Mutations at a nanobody interface with CutA

A tryptophan on a β-strand stands at one edge of this site on CutA, a divalent-cation tolerance protein from Sphingomonadaceae. The rest of the site takes in a loop and helices that mix glutamates with small hydrophobic side chains. The binder is a 118-residue nanobody. Every structure and every effect on binding described here comes from computation rather than experiment.

Target sequence: MSDIALLQTTFGTAEEAEAVARVLVEEGLAACVNVMASCTSIFHWKDAVQTEVETPVLFKTSMARALALRDRLIELHSYDLPMIELWPAAATEDGARWIEETLAR

Starting nanobody: QVQLQESGGGLVQAGGSLRLSCAASGTDDGLNLMGWYRQAPGKEREFVATITSRGSTIYADSVKGRFTISRDNAKNTVYLQMNSLKPEDTAVYYCAVYLRGFRGRLYWGQGTQVTVSS

Structure prediction before any mutation:
């Protein structure tokens, strides 16, 4: 098992999620992006519980590029305060190698 | 309220060119991503091109090398230069404009028809 980096966020629409994903893959910051089915987000805002539909996205990249990916994602995201989670994950050796080779292109 | 004004569509023969424009008004907030989508009769809307605020561009494979997206941030306007048009490019073209904000906002143009005759 070799470590890769995972980033997760949500977008207000699938269209934005896909547009941002295309940019991050083309710029060589993400090797793969999973744009998921919509989710229901429940949160406090203006003293009330809110319910919104969002599009979750998982980015897969190398440990070396994780912070650059995060910083670029913040820049591209339309939210004033996007919630972005970053963590290392153990991947198969073949999976981690594919990520490194994809990012080296 | 943000309003999008699209222009530049029409009828053109195959091999011809058109230039689409989409001007955003009604906000002083910074525009984020801008882009173009299209929808042909009986098909789902598909991605055409996106441009970031710093000018990075992404294109659908079907239009690479023929279409060029650009933007003028001072005018809040996005453009799509469409060269070497093919009958397969016939569609209603929609601009998409993302506005920064608490939850952001995606605004769609009303669409402009592009018809490419053989």
């Amino acid at each position: 098992m070799s470590d890769i980096a995972l980033l997760q966020t949500t977008f207000g629409t699938a269209e934005e999620a896909e547009a941002v994903a295309r940019v991050l893959v083309e710029e060589g910051l993400a090797a793969c992006v999973n744009v998921m089915a919509s989710c229901t987000s429940i949160f406090h805002w203006k003293d009330a519980v809110q319910t919104e539909v969002e599009t979750p996205v998982l980015f897969k990249t190398s440990m070396a590029r994780a912070l650059a990916l995060r910083d670029r994602l913040i820049e591209l995201h339309s939210y004033d305060l996007p919630m972005i989670e970053l963590w290392p994950a153990a991947a198969t050796e073949d999976g981690a190698r594919w990520i490194e080779e994809t990012l080296a292109r | 309220q943000v309003q999008l004004q699209e222009s530049g569509g029409g009828l053109v023969q195959a091999g011809g060119s058109l230039r689409l424009s989409c001007a955003a008004s009604g906000t002083d907030d910074g525009l984020n991503l801008m882009g173009w989508y299209r929808q042909a009769p009986g098909k789902e809307r598909e991605f055409v091109a996106t441009i970031t605020s710093r000018g990075s561009t992404i294109y659908a494979d079907s239009v690479k090398g023929r279409f060029t997206i650009s933007r003028d941030n001072a005018k809040n306007t996005v453009y799509l230069q469409m060269n070497s048009l093919k009958p397969e490019d016939t569609a209603v073209y929609y601009c998409a404009v993302y506005l920064r904000g608490f939850r952001g906002r995606l605004y769609w143009g009303q669409g402009t028809q592009v018809t490419v005759s053989s």

Residues are numbered sequentially along each chain, without an antibody numbering scheme. In the starting model, the binder's CDR2 lies against the target's V23, E27 and E75, while CDR3 follows the target loop from H77 to D80 and reaches W45. Each variant is made from, and compared with, the best design so far, called the working design.

The R100T/G104V/L106N variant is predicted to lose a great deal of affinity. In the starting CDR3, R100 hydrogen-bonds to the backbone of the target's E75 and H77, G104 lies at the fringe of S78 and Y79, and L106 rests on T13. The variant has no reliable pose, so its contacts cannot be read, and no single mutation can be blamed.

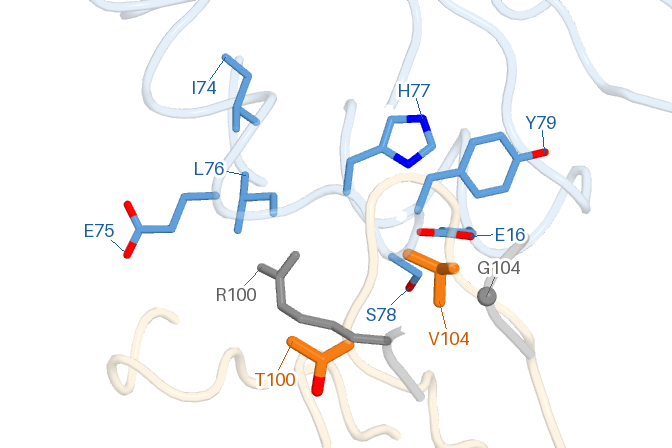
R100T and G104V laid onto the earlier design's pose near target E75, H77, S78 and Y79, with old side chains gray, new ones orange and target residues blue. In every panel, a dashed line is a polar contact in that particular model; the text goes by what most predictions agree on, which may be fewer bonds.

With S56I/F102Y, predicted binding comes out much weaker than for the working design. Isoleucine cannot make the hydrogen bond from the binder's S56 to the target's E27, and tyrosine adds a hydroxyl to the ring that lies on the target's W45. Either could be costly, but the model again settles on no dependable pose.

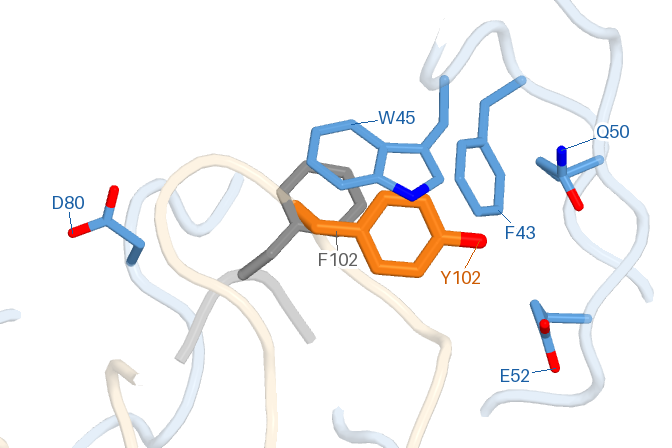
F102Y near target F43, W45 and D80.

Under Y98F, the computed affinity moves upward. The CDR3 tyrosine lay against the target's E16 and hydrogen-bonded to its backbone. Phenylalanine gives up that bond but contacts both E15 and E16, and the binder's L106 now reaches E15 too. Covering the nonpolar parts of these glutamates appears to be worth more than the hydroxyl. Y98F enters the working design.

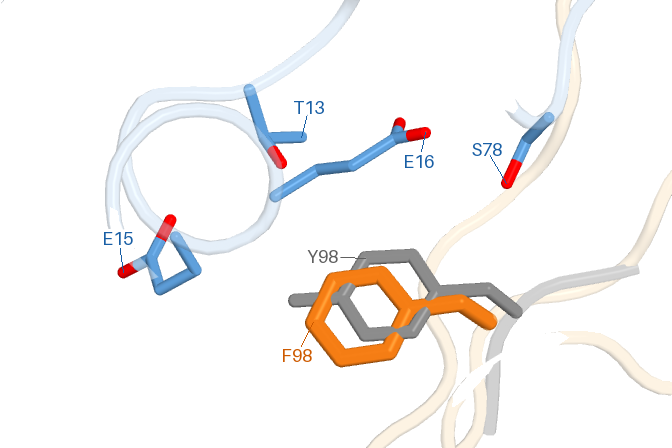
Y98F beside target E15 and E16.

For S56T, the predicted call is no difference. In the current model the CDR2 serine only grazes the target's E27 and R72, whereas threonine both hydrogen-bonds to E27 and packs against it. The binder's R54 gains contact with R72, but its N32 loses a hydrogen bond to the target's S78. These changes may offset each other, and the mutation is not kept.

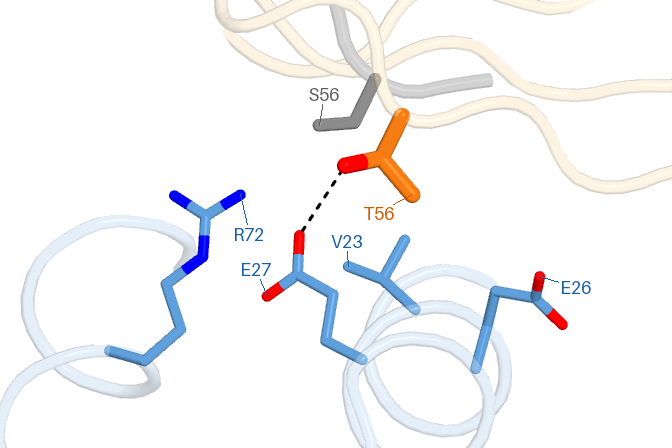
S56T near target E27 and R72.

Relative to the working design, R100K/G101I weakens the modelled association. Lysine keeps the arginine's bonds to the backbone of the target's E75 and H77, adds one to I74 and lies against S78. Isoleucine retains the glycine's main-chain bonds with the target's S78 and D80, while the binder's N32 trades its S78 bond for one to the H77 backbone. The contacts do not explain the loss.

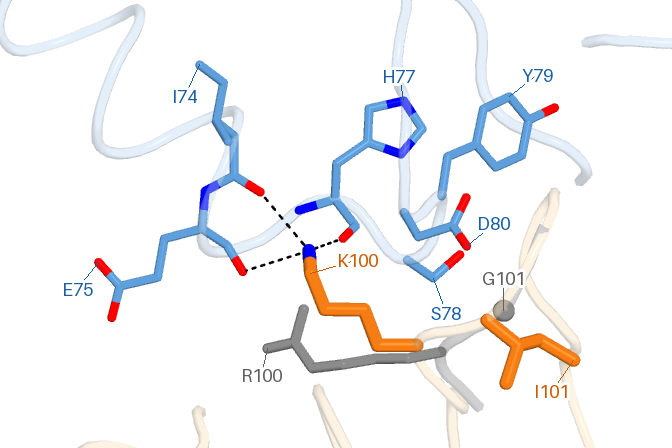
R100K and G101I along target I74, E75, H77, S78 and D80.

The L33V variant is predicted to lose affinity sharply. The CDR1 leucine rests on the target's A19, but valine, one carbon shorter, keeps no steady contact with the target. The bond from binder N32 to S78 also disappears. A small helix residue such as alanine probably needs a partner long enough to reach it.

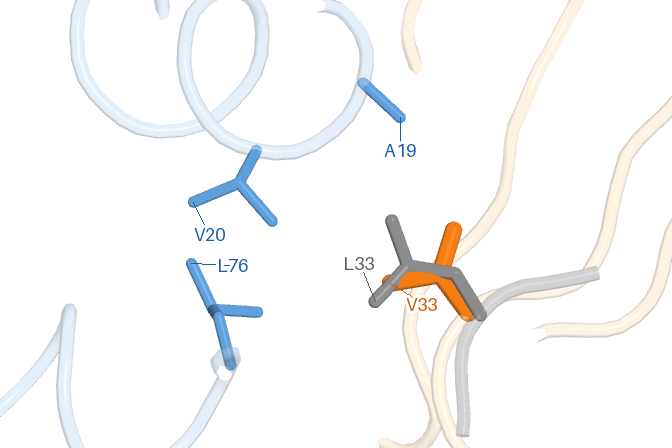
L33V near target A19, V20 and L76.

With G101T, binding is expected to be weaker than for the working design. The main-chain hydrogen bonds to the target's S78 and D80 persist, so the contacts offer no explanation. One possibility is that a β-branched side chain, as in the earlier isoleucine, strains this stretch of CDR3.

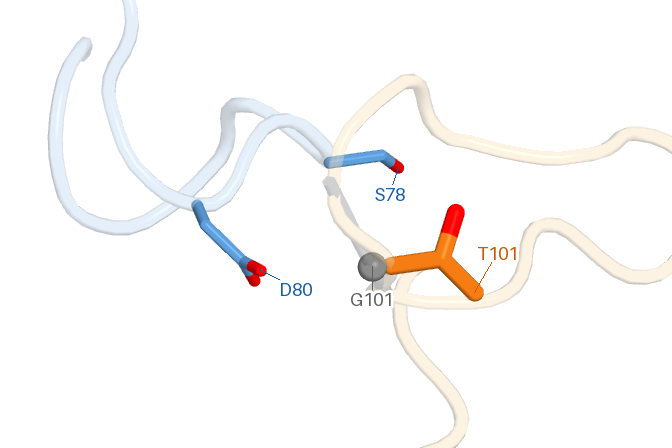
G101T beside target S78 and D80.

Under T50S/I58L, the predicted affinity drops steeply. The binder's I58 spans R22, V23 and E26 on a target helix, and leucine keeps the two charged residues but loses V23. Position 50 only shifts from brushing A19 to brushing V23. Lost hydrophobic cover on the target's V23 is a plausible cause, although the two mutations are not separated.

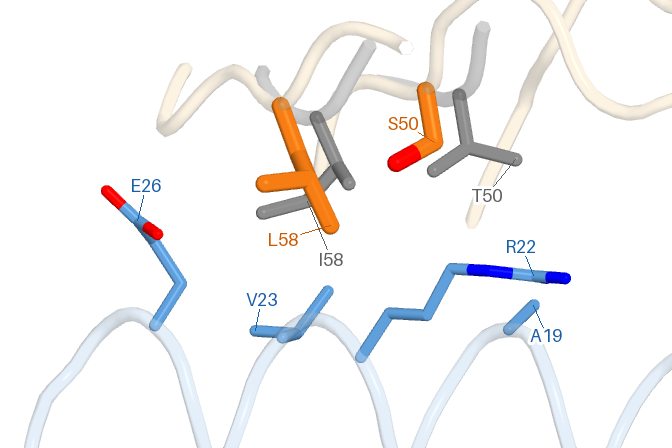
T50S and I58L facing target A19, R22, V23 and E26.

For F102R/G104H/L106N, the computed call is much worse. The variant puts a charge where the binder's F102 meets the target's W45, a ring in place of glycine, and an amide where L106 covers the target's T13 and E15. No trustworthy pose emerges. It shares L106N and the loss of G104 with the first variant, which casts suspicion on both without isolating either.

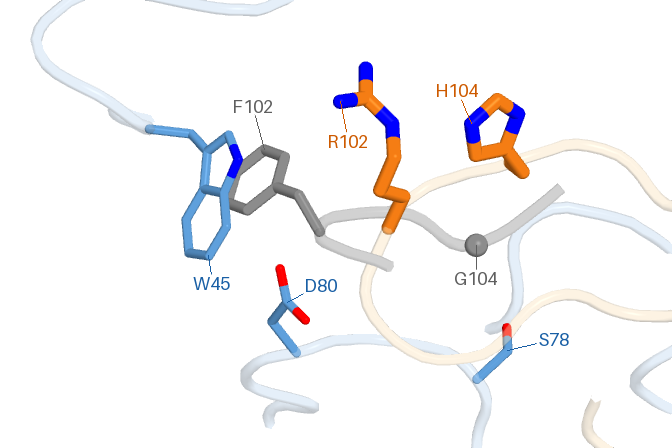
F102R and G104H near target W45, S78 and D80.

Relative to the working design, R100N is predicted to weaken the association. Asparagine only skims the target's H77 and S78, losing the arginine's bonds to the backbone of E75 and H77, and binder N32 lets go of S78. Backbone carbonyls at a helix end suit a long, positively charged donor, and asparagine is probably too short to serve.

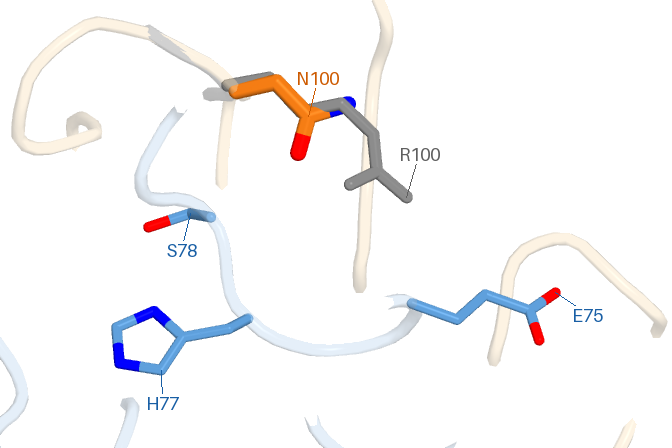
R100N near target E75, H77 and S78.

The R54I/G101A variant loses much of its predicted affinity. The CDR2 arginine packs against the target's E75 and forms a salt bridge with it, despite lying near the like charge of R72. Isoleucine retains only a glancing contact with R72. Alanine preserves the main-chain bonds at 101, and binder N32 switches from S78 to the H77 backbone. Losing E75 is the most visible change, but the alanine may contribute.

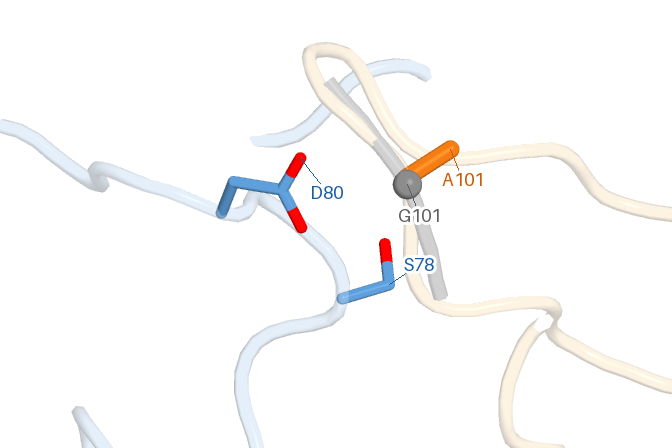
G101A beside target S78 and D80.

With G104K, modelled binding comes out far weaker than for the working design. The glycine hardly meets the target, and lysine finds a new contact with the target's G12, but the binder's F102 loses its backbone hydrogen bond to D80. This suggests that glycine matters for the shape of CDR3, which would also fit the two earlier variants that replaced it.

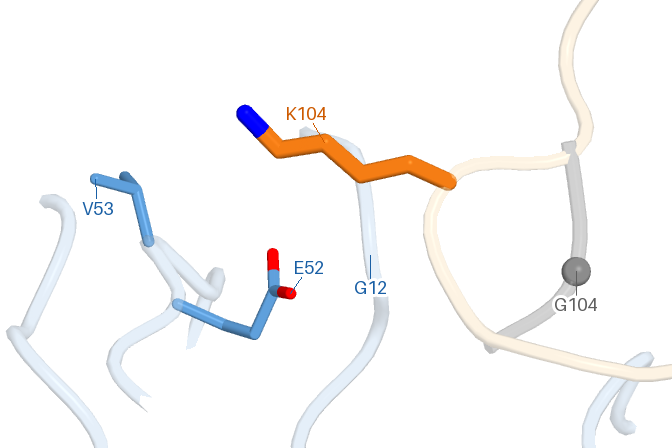
G104K near target G12, E52 and V53, with the old binder laid onto the new pose.

Under I58V, the computed affinity rises. Valine touches the same target residues as isoleucine, R22, V23 and E26, while the binder loses the N32 bond to S78 and the L106 contact with T13. These contacts do not account for the gain, though a compact β-branched residue may sit more easily against the helix. I58V is carried forward.

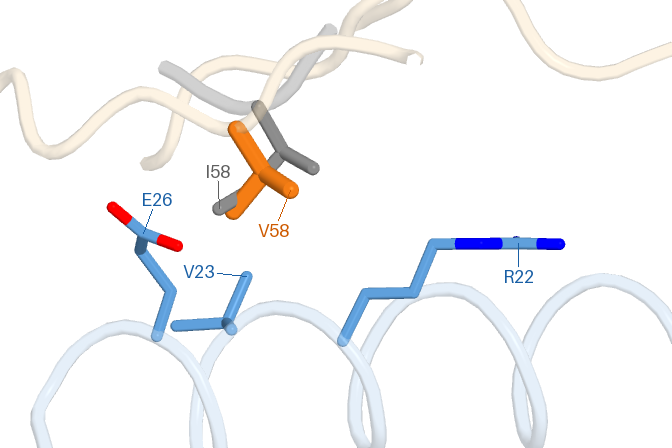
I58V against target R22, V23 and E26.

For F102P, the prediction is essentially no change. Proline gives up the packing on the target's W45 and the backbone bond to D80, staying only loosely near them and Y79, while binder N32 regains its bond to S78. A stiffer loop might compensate for the lost contacts. The working design keeps phenylalanine.

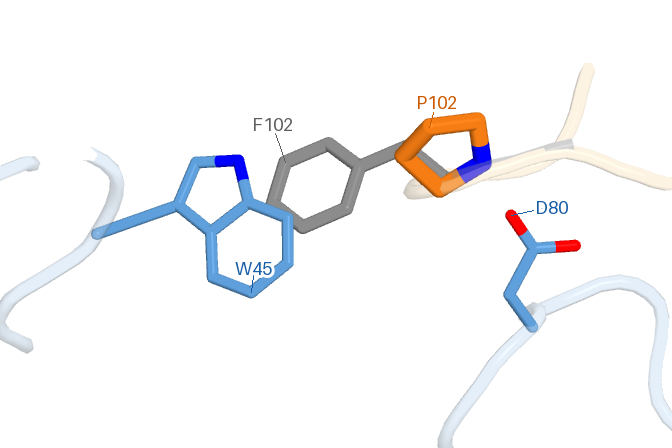
F102P near target W45 and D80.

Relative to the working design, S56T/L99V strengthens the predicted association. Threonine keeps the hydrogen bond that serine makes here to the target's E27 and adds packing against it. Position 99 stays at the margin of the target's S78, and binder R54 loses its packing on E75. S56T alone was neutral in an earlier background, so the gain could come from L99V or from the combination. Both are retained.

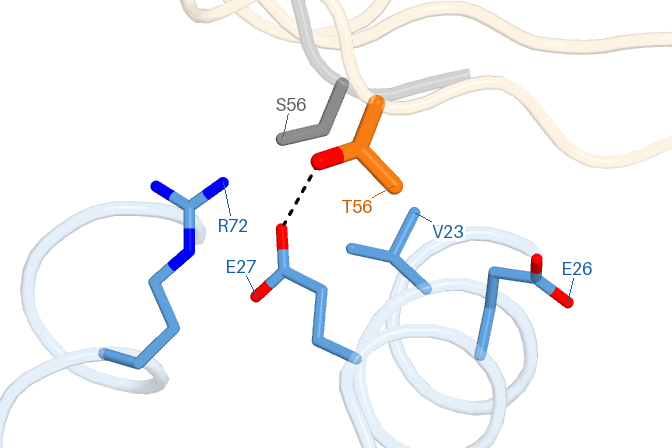
S56T beside target V23 and E27.

The N32P/L33I/F102W variant is predicted to gain affinity. Proline drops the asparagine's bond to the backbone of the target's L76 but still packs on that residue. Isoleucine extends the contact at 33 from the target's A19 to V20. Tryptophan preserves both the W45 packing and the backbone bond to D80, and binder T52 gains a hydrogen bond to the target's R72. Broader hydrophobic cover may explain the gain, but the credit cannot be divided. All three join the working design.

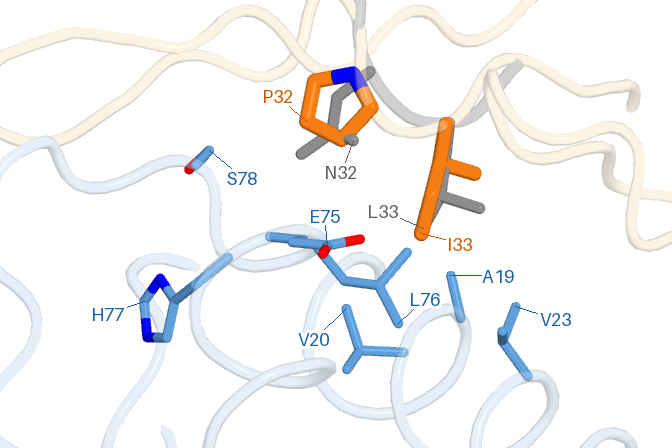
N32P and L33I near target A19, V20 and L76.

With P32M/T56H/L106Y, expected binding comes out far weaker than for the working design. Methionine adds contact with the target's S78 and tyrosine with T13, but histidine loses the threonine's hydrogen bond to E27 and its packing on V23. Binder T52 also parts from R72, and F98 from A19. The three larger side chains may together prevent the binder from seating closely.

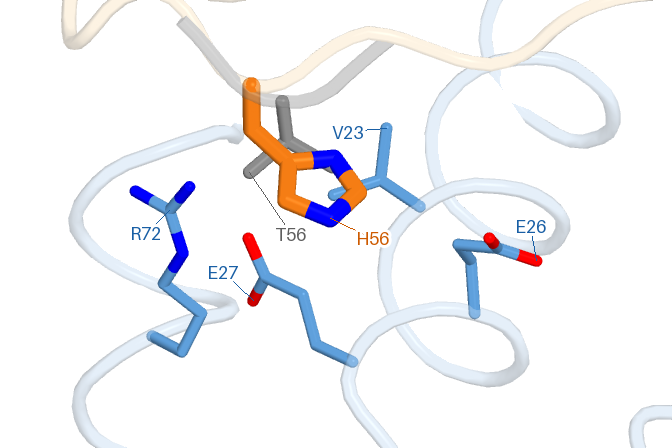
T56H near target V23, E27 and R72.

Under R54Y, the modelled affinity stays about level. Tyrosine gives up the salt bridge to the target's E75 but escapes the like charge of R72, hydrogen-bonds to E27 and R72, and packs on those two, E75 and L76. Binder I33 gains contact with L76, while T52 loses its bond to R72 and R100 its bond to the Y79 backbone. The exchange appears even, and arginine stays.

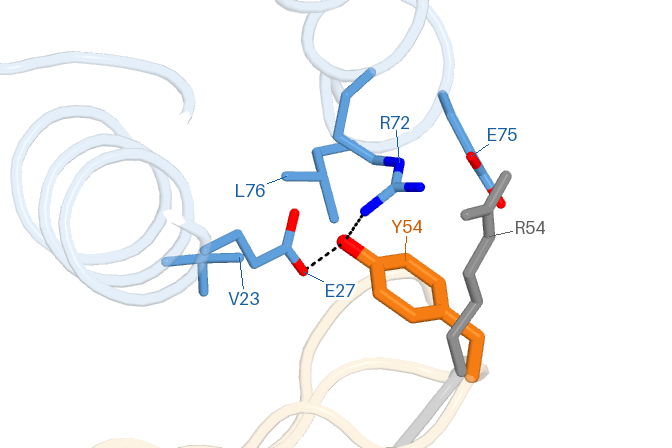
R54Y among target E27, R72, E75 and L76.

For G101S/W102P, the computed call is about the same. Serine keeps the main-chain bonds with the target's S78 and D80. Proline forfeits the W45 packing and its position's backbone bond to D80, and binder R103 loses a hydrogen bond to the target's Y79. The contacts leave the tolerance unexplained, though it echoes F102P and shows that glycine at 101 is replaceable in this setting. Neither mutation is adopted.

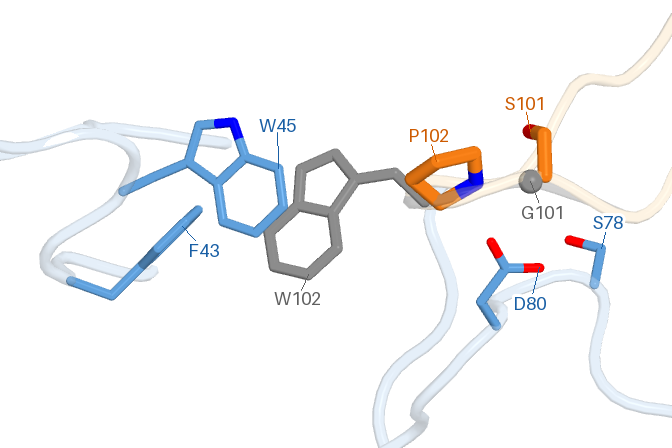
G101S and W102P near target W45, S78 and D80.

The best design overall carries N32P/L33I/S56T/I58V/Y98F/L99V/F102W. It has a confidently modelled interface and is predicted to bind far better than the starting nanobody.

Final sequence: QVQLQESGGGLVQAGGSLRLSCAASGTDDGLPIMGWYRQAPGKEREFVATITSRGTTVYADSVKGRFTISRDNAKNTVYLQMNSLKPEDTAVYYCAVFVRGWRGRLYWGQGTQVTVSS

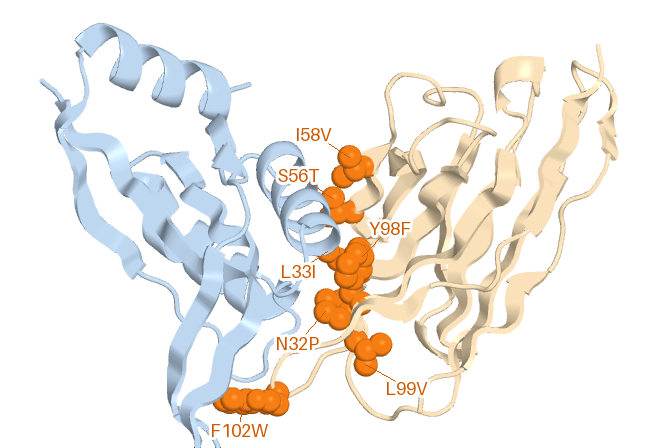
The final complex, with the target pale blue, the binder pale orange and side chains that differ from the start as orange spheres.

On the target's helices, the predictions favor closely fitted nonpolar side chains: phenylalanine at binder position 98 over E15, E16 and A19, isoleucine or leucine at 33 to reach A19, and valine at 58 over R22, V23 and E26. Proline at 32 is accommodated against the target's L76. Position 56 suits a small hydroxyl residue facing the target's E27, and 54 takes either arginine or tyrosine, both of which engage E75.

Along the target's loop, the predictions favor arginine at binder position 100 to bond with the backbone, glycine at 101 for main-chain pairing with S78 and D80, and glycine at 104. Position 102 can lay phenylalanine or tryptophan on the target's W45, though proline does about as well. Binder R103, never varied, packs on the target's F43 and Y79 and forms a salt bridge with E54. The changes to avoid are shortening 33 or 100, β-branching at 101 and a large side chain at 104. Isoleucine at 54, bulk at 56, leucine at 58 and replacements of L106 are also suspect, though each was seen only alongside other mutations.